Nanobody variants against bacterial elongation factor P

Our target is elongation factor P, a bacterial protein that helps the ribosome translate runs of proline.

Here is its sequence: MPVRLARTTVSTSQSGIPNGPEVSMVSASQLRTGMAIKYQGQDYRVVAAEYHPGQGKMGGTTHARLQNLSTGTFWEHSFRSDLKLEDMAVEKQTLEFLYANDDQCCFMNPETYEQTEIANVIVGPQAVFLEPGMRLPVEFVEGRPVSVSFPDMLEVKIADTAPPTHQQQDSTFKPAKLENGIEVMVPQFVKTRDVIRLDLQTMKYMDRVKTDAKAKNA

Our starting binder is a nanobody of 123 residues: ELQLVESGGGLVQAGGSLTVSCAASGNTFRYFLMGWSRQAPGKERELVAAINYLGGTDYADTVKGRFTISRDNAKNTLYLQMNSLKPEDTAMYYCAALFLKGTSLSLEDYDYWGQGTQVTVSG

Predicted structure:
């Protein structure tokens, strides 16, 4: 049995040019969320991209939302969809949060125990919800962290809020303080020690986590 | 929810200066990406300045060098200092806030809006 299946390692040949790392190129029409690219001497993370087809012989455009990896500034740009862009490898790891200080958050690879410090500008304002032991996907470009992904929703406990009212018409929201000190608006029926689901994209109350019937009357 | 209230608008001569302010409710202001937008009569609303929760700023080209966005997290207040005002800066100015959206700085992404304050530049 010749090993035809075992020869998948053949040479995308760089004929006549030994040894350099290949520069990877994509067309702008191939841009997707989570890619990293070089453009005009700057490195960007692609946060969104949308292809707009052309008419007839008019080429399409790709409208991209980019984050500059050096400055953190968001930028929108329309590329010709056939423009070739250098892309960079994006490597993903799930890391465990350990602690934070004023400038950065410290994470650990739970398999290797290697610690990685990630600047607060990279983590984003959701860092206020980090708890030790929390595991989050982290993306790396050229060995540096460029993105930390938070879940869309988090269950959080109410540390303090006004008692529920008995007034039948009170559909207004009231302030409630979470255990991390953040104040959110909740319905009047929510009480201290309730667990709520919080939308981490908007910081808004979603619903209350319900307890089983066996939790009543102990 | 986060409530935003603008103030400080008024009438000012061309070439003059004005500061508008936006007060935010609660204790979450410091975590928001904040923006100022404006809408001139008969025009679409446009974002003119933004400041992230760490103090990084961005400006529309039409106001760059003339406007300064700033925030005071202790007072839960956003500011827009407007210098070298031109008649085309006449607009209703709106405070806006966005939590945790890292995908766009476009107006449709902002979740919270104030009622606006009128700025009128004469001359």
């Amino acid at each position: 049995m010749p090993v035809r299946l075992a020869r998948t390692t053949v040479s995308t040949s760089q004929s006549g040019i030994p040894n350099g790392p290949e520069v990877s190129m994509v067309s702008a029409s191939q841009l997707r969320t989570g890619m990293a690219i070089k453009y005009q001497g700057q490195d960007y993370r692609v946060v969104a991209a949308e292809y707009h087809p052309g008419q007839g012989k008019m080429g399409g455009t790709t409208h991209a939302r980019l984050q500059n990896l050096s400055t953190g500034t968001f930028w929108e740009h329309s590329f010709r969809s056939d423009l070739k862009l250098e892309d960079m490898a994006v490597e993903k790891q799930t890391l465990e949060f350990l602690y934070a200080n004023d400038d950065q958050c410290c994470f650990m690879n739970p398999e290797t125990y290697e610690q990685t410090e990630i600047a607060n500008v990279i983590v984003g304002p959701q860092a206020v919800f980090l708890e030790p032991g929390m595991r989050l996907p982290v993306e790396f470009v050229e060995g540096r962290p460029v993105s930390v992904s938070f879940p869309d929703m988090l269950e959080v406990k109410i540390a303090d809020t006004a008692p529920p009212t008995h007034q039948q018409q009170d559909s207004t929201f009231k302030p409630a303080k979470l255990e991390n000190g953040i104040e959110v608006m909740v319905p009047q029926f929510v009480k201290t020690r309730d667990v709520i689901r919080l939308d981490l994209q908007t910081m808004k109350y979603m619903d209350r986590v319900k307890t089983d019937a066996k939790a009543k009357n102990a | 929810e986060l409530q935003l209230v603008e103030s400080g608008g008024g009438l000012v001569q061309a070439g003059g200066s004005l500061t508008v302010s936006c007060a935010a409710s609660g204790n979450t202001f410091r975590y928001f990406l904040m923006g100022w937008s404006r809408q001139a009569p008969g025009k679409e609303r446009e974002l003119v300045a933004a400041i992230n929760y760490l103090g990084g700023t961005d400006y529309a080209d039409t106001v760059k060098g003339r406007f300064t966005i700033s925030r005071d997290n202790a007072k839960n207040t956003l500011y827009l200092q407007m210098n070298s005002l031109k008649p085309e800066d006449t607009a209703m100015y709106y405070c806006a806030a966005l939590f945790l959206k890292g995908t766009s700085l476009s107006l449709e992404d902002y979740d919270y809006w104030g009622q606006g304050t009128q700025v009128t530049v004469s001359g």

The site centres on a largely helical stretch of the target, N120 to V128, with neighbouring strands and loops around F74, I182 and M203. Numbering runs sequentially along each chain and follows no antibody scheme. Every structure and binding outcome here is computed rather than measured. Each design is built on the best one so far, which we call the template.

We begin with L54V and L100A. In the binder, L54 of CDR2 rests against target N120 and V121, and L100 of CDR3 against P125 and Q126. The predicted affinity of this variant, set against the start, comes out ahead, and it becomes the template. V54 stays on V121, A100 only grazes P125, and binder T28 gains contact with target I182. Smaller side chains may let the loops settle more easily, though this design cannot divide the credit between them.

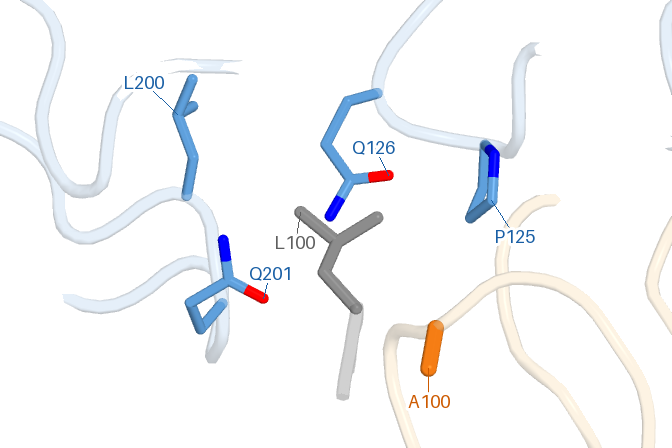
L100A, with the old side chain in gray, the new one in orange, and target P125, Q126, L200 and Q201 in blue. The close-ups each come from a single predicted structure, whose polar contacts are dashed; the text counts only contacts that most of the models share.

Next comes T28F, in CDR1, where the threonine lies against target I182 and M203. What follows for predicted binding is severe impairment, so the template stays. The binder can no longer be placed on the target with confidence, leaving no contacts to inspect. A phenyl ring may simply be too large for this spot.

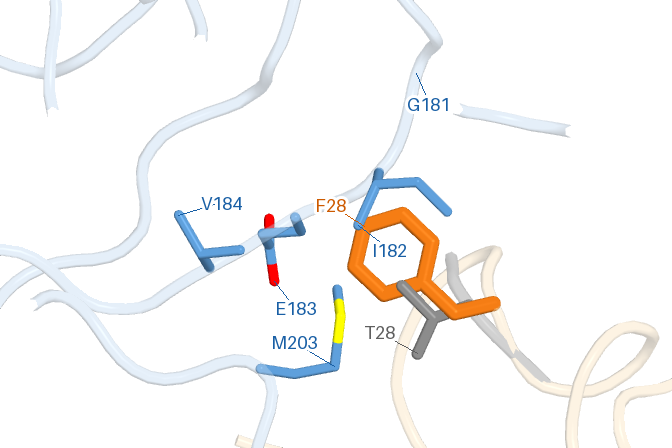
T28F beside target G181, I182, E183, V184 and M203.

Now take N27R together with S106Q. Binder N27 hydrogen-bonds to the backbone of target G181 and E183, while S106, in CDR3, has no lasting partner on the target. The outcome for modelled engagement is a large loss, and neither mutation is kept. No reliable bound arrangement emerges. A long, charged arginine is probably a poor substitute for a short amide that bonds to backbone, but the glutamine could also contribute.

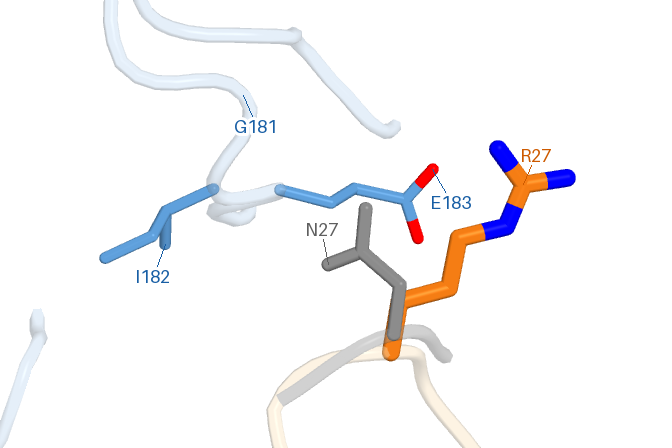
N27R beside target G181, I182 and E183.

Another design pairs T28N with T103V. Binder T28 sits on I182 and M203, while T103, in CDR3, hydrogen-bonds to target T73 and pairs its backbone with that of F74. These mutations yield a binder expected to grip less firmly than the template, so we set them aside. N28 touches I182 and bonds to the E183 backbone, but V103 merely brushes G72 through F74. The binder shifts, its F99 leaving target L200 and T202 and its Y112 leaving K204. Valine lacks threonine's hydroxyl, which may loosen CDR3, although either mutation could drive the shift.

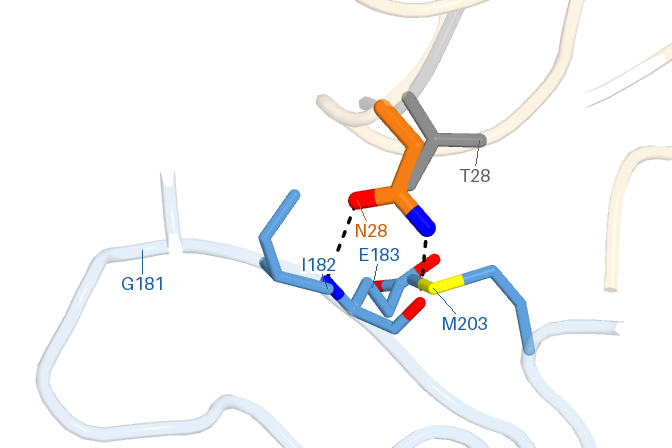
T28N beside target G181, I182, E183 and M203.

Consider Y31L, in CDR1, where the tyrosine leans on target V128 and I182. With this mutation, the binder is predicted to hold the target more firmly, and L31 joins the template. Leucine keeps both partners and adds P125. Binder T103 gains a backbone hydrogen bond with target G72, while T28 loses I182 and Y112 loses its bond to the T202 backbone. A compact aliphatic side chain seems to fit this nonpolar patch better than a phenol does.

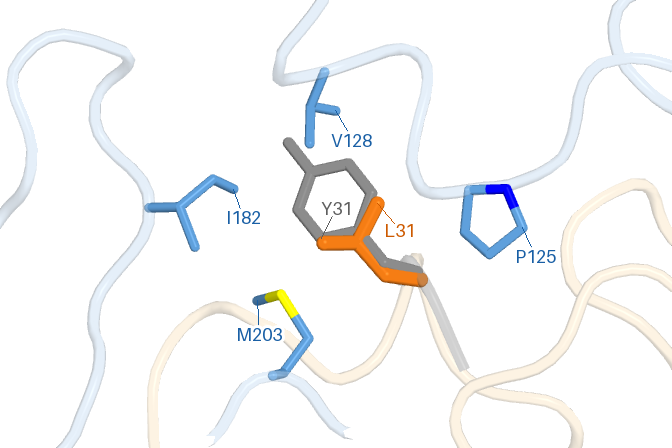
Y31L among target P125, V128, I182 and M203.

We turn to K101T with G102L, both in CDR3. Binder K101 lies against target G124 and hydrogen-bonds to the V148 backbone, and G102 lightly touches Q67 and G72. The computed affinity comes out far behind that of the template, which stands. T101 keeps G124 without reaching V148, and L102 meets Q67. Binder T103 loses its backbone pairing with G72 and F74, and V54 loses N120. Shortening the lysine or giving up the flexible glycine could each disturb the loop.

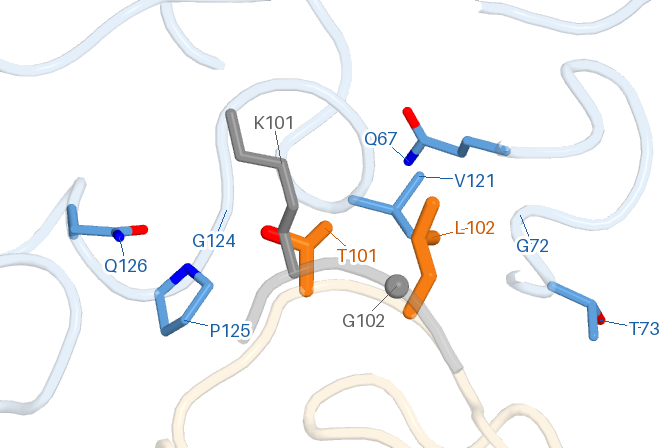
K101T and G102L near target Q67, G72, T73 and G124.

The next design combines L31G and S104N. Binder L31 contacts target P125, V128 and I182, whereas S104 makes no consistent contact. The predicted consequence is greatly impaired binding, and both mutations are dropped. The modelled complex is too uncertain to read. Glycine removes the nonpolar side chain and makes the loop more flexible, a plausible cause, though S104N is never tested alone.

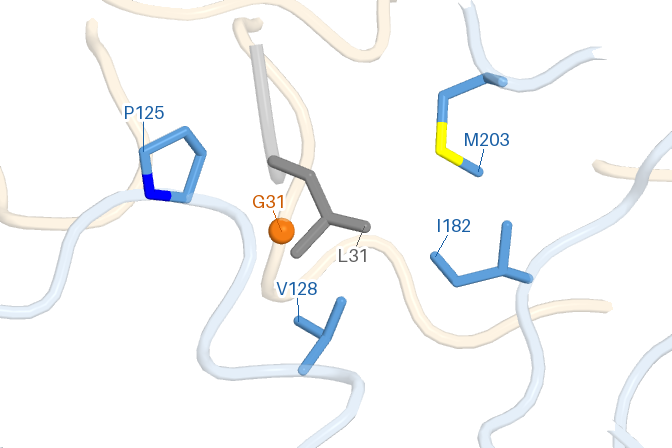
L31G among target P125, V128, I182 and M203.

Now we have T28H with F99M. Binder T28 touches target M203, and the ring of F99 spreads across P125, Q126, L200, T202 and M203. The outcome for predicted engagement is a loss, leaving the template unchanged. H28 still meets M203, while M99 keeps P125 and M203 and trades the rest for Q201. Binder L31 and K101 gain some packing, but V54 leaves N120 and V121, and T103 loses its bond to G72. Methionine may fill this broad surface less well than a flat ring, with the histidine's share unresolved.

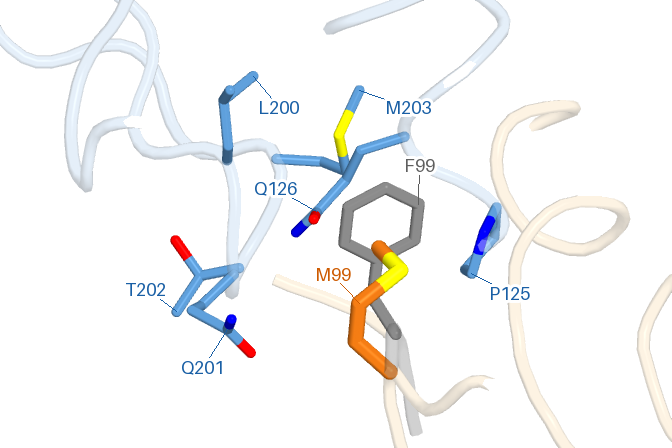
F99M among target P125, Q126, L200, Q201, T202 and M203.

T103H changes the binder threonine that hydrogen-bonds to target T73 and pairs with the backbone of G72 and F74. It yields a binder modelled to grip less firmly than the template, so threonine stays. Yet histidine preserves those bonds, rests against T73 and adds a bond to the T71 backbone. The contacts do not explain this result, and they remind us that extra interactions need not make a better design.

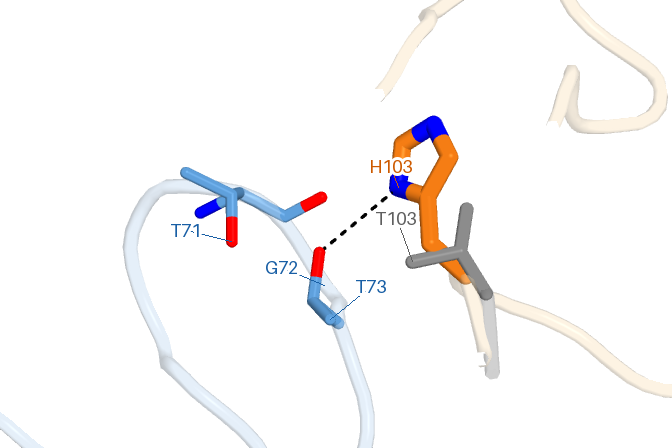
T103H beside target T71, G72 and T73.

A100W replaces the binder alanine that just grazes target P125. With tryptophan there, the binder is expected to hold the target less firmly, and we keep alanine. W100 lies against target F74, and binder F99 picks up Q201. Meanwhile K101 switches its hydrogen bond from the V148 backbone to that of I122, and T103 loses its bond to G72. Making room for the indole appears to cost the loop its earlier arrangement.

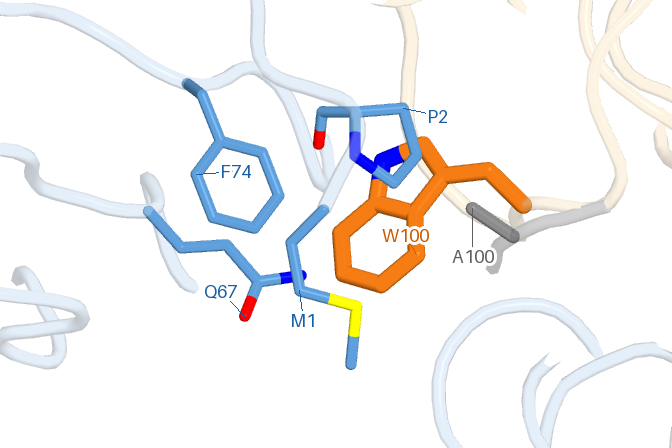
A100W with target M1, P2, Q67 and F74.

K101L alters only the binder lysine that touches target G124 and bonds to the V148 backbone. Set against the template, its predicted affinity comes out far behind, and lysine is retained. Leucine still meets G124, but the V148 bond disappears, as does the bond between binder T103 and target G72. Nonpolar contact alone seems insufficient here. Lysine's reach and terminal amine probably matter, which also fits the design containing K101T.

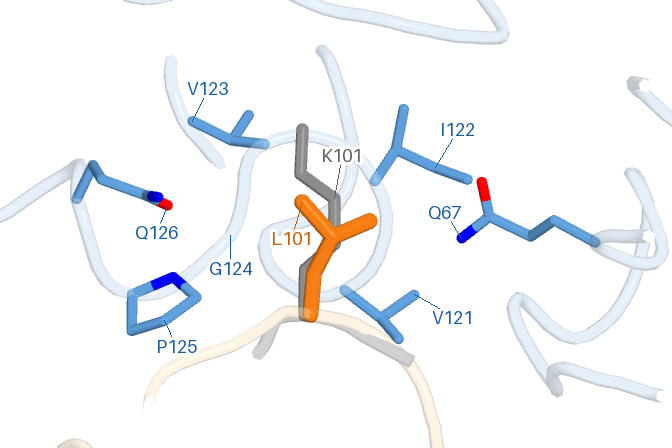
K101L near target Q67 and the stretch from V121 to Q126.

Back in CDR2, V54L restores the starting residue where the template's valine contacts target N120 and V121. What follows for computed binding is heavy impairment, so valine remains. Leucine touches the same residues, but binder K101 exchanges its bond to V148 for one to I122. The larger side chain may change how the binder sits. This suggests that L54V helped in our first design, although the background now differs.

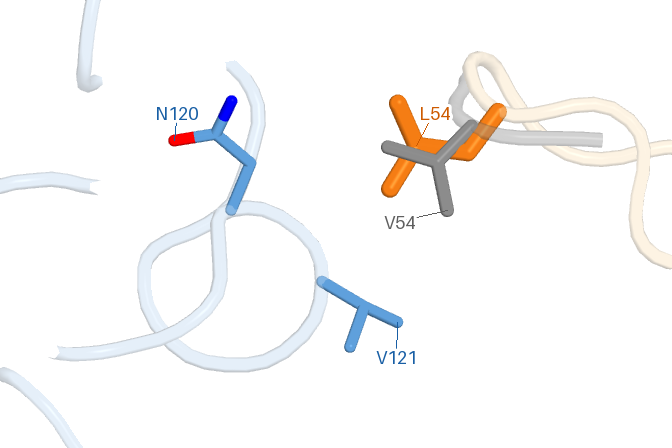
V54L beside target N120 and V121.

V54M puts methionine in place of that same valine against target N120 and V121. The outcome for modelled engagement is a loss, milder than with leucine, and the template stands. M54 contacts only V121, and binder K101 gains a bond to the I122 backbone. Both longer residues trail valine, so space seems limited, with methionine's flexibility perhaps softening the penalty.

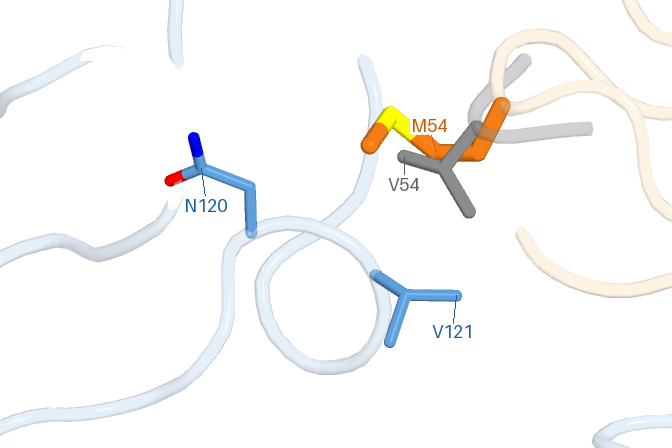
V54M beside target N120 and V121.

S106Y changes the CDR3 serine that has no regular contact with the target. It yields a binder predicted to grip more firmly, and this becomes the template. Y106 lies against target W75 and E76 and hydrogen-bonds to the E76 backbone, while binder L31 and F32 gain contact with M203. Tyrosine probably spans a gap that serine cannot, offering both a broad ring and a polar tip. Glutamine here came only alongside N27R, so it gives no clean comparison.

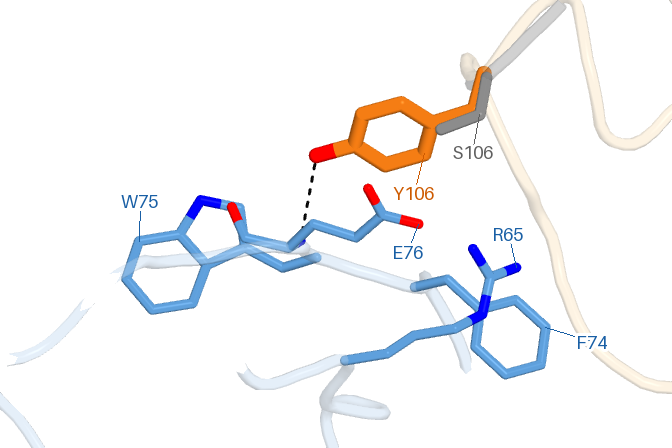
S106Y near target R65, F74, W75 and E76.

D58T removes a negative charge from CDR2, where the aspartate only skims target T73. With this mutation, the binder is expected to hold the target about as firmly, and the template keeps D58. Threonine skims T73 too, suggesting that this peripheral position contributes little with either residue.

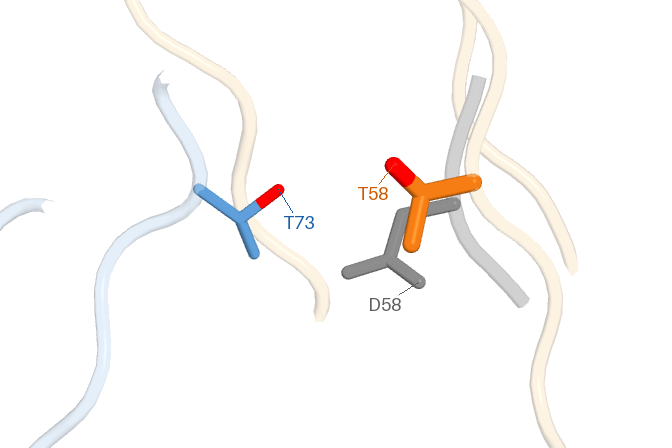
D58T beside target T73.

The best design overall carries Y31L, L54V, L100A and S106Y. Its predicted binding is far better than the start's, and its interface is modelled with confidence.

Its sequence is: ELQLVESGGGLVQAGGSLTVSCAASGNTFRLFLMGWSRQAPGKERELVAAINYVGGTDYADTVKGRFTISRDNAKNTLYLQMNSLKPEDTAMYYCAALFAKGTSLYLEDYDYWGQGTQVTVSG

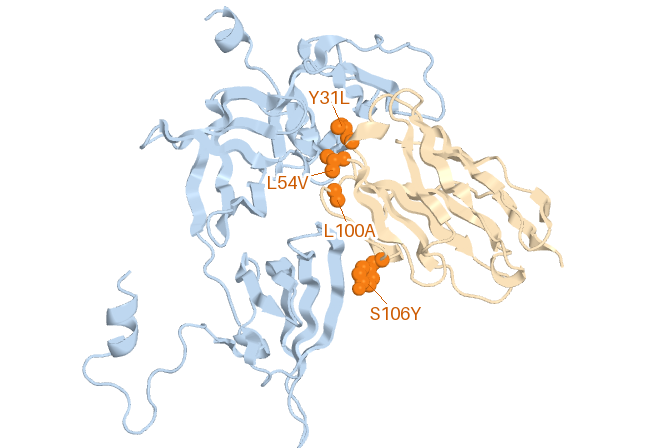
The whole final complex, with the target in pale blue, the binder in pale orange and the side chains that differ from the start as orange spheres.

So what does this target want from a binder? Around its helical stretch, the predictions favor leucine at binder position 31 and a compact valine at 54, beside Y53, which hydrogen-bonds to the backbone of target N120 and G124. The favored design also keeps a short amide at 27 for backbone bonds, a small threonine at 28, and the aromatic F99 bridging target P125 and M203, though N27 and F99 change only in paired mutations.

Further along CDR3, the predictions favor a small residue at 100, lysine at 101 reaching the target backbone, threonine at 103 pairing with the G72 to F74 strand, and tyrosine at 106 against W75 and E76. Nearby, binder D109 forms a salt bridge with target R65, and binder E108 sits close to the like-charged E76, but neither is varied. The predictions argue against added bulk at 28, 54 and 100, against histidine at 103, against losing the amine at 101 and, more tentatively, against stripping away the side chain at 31.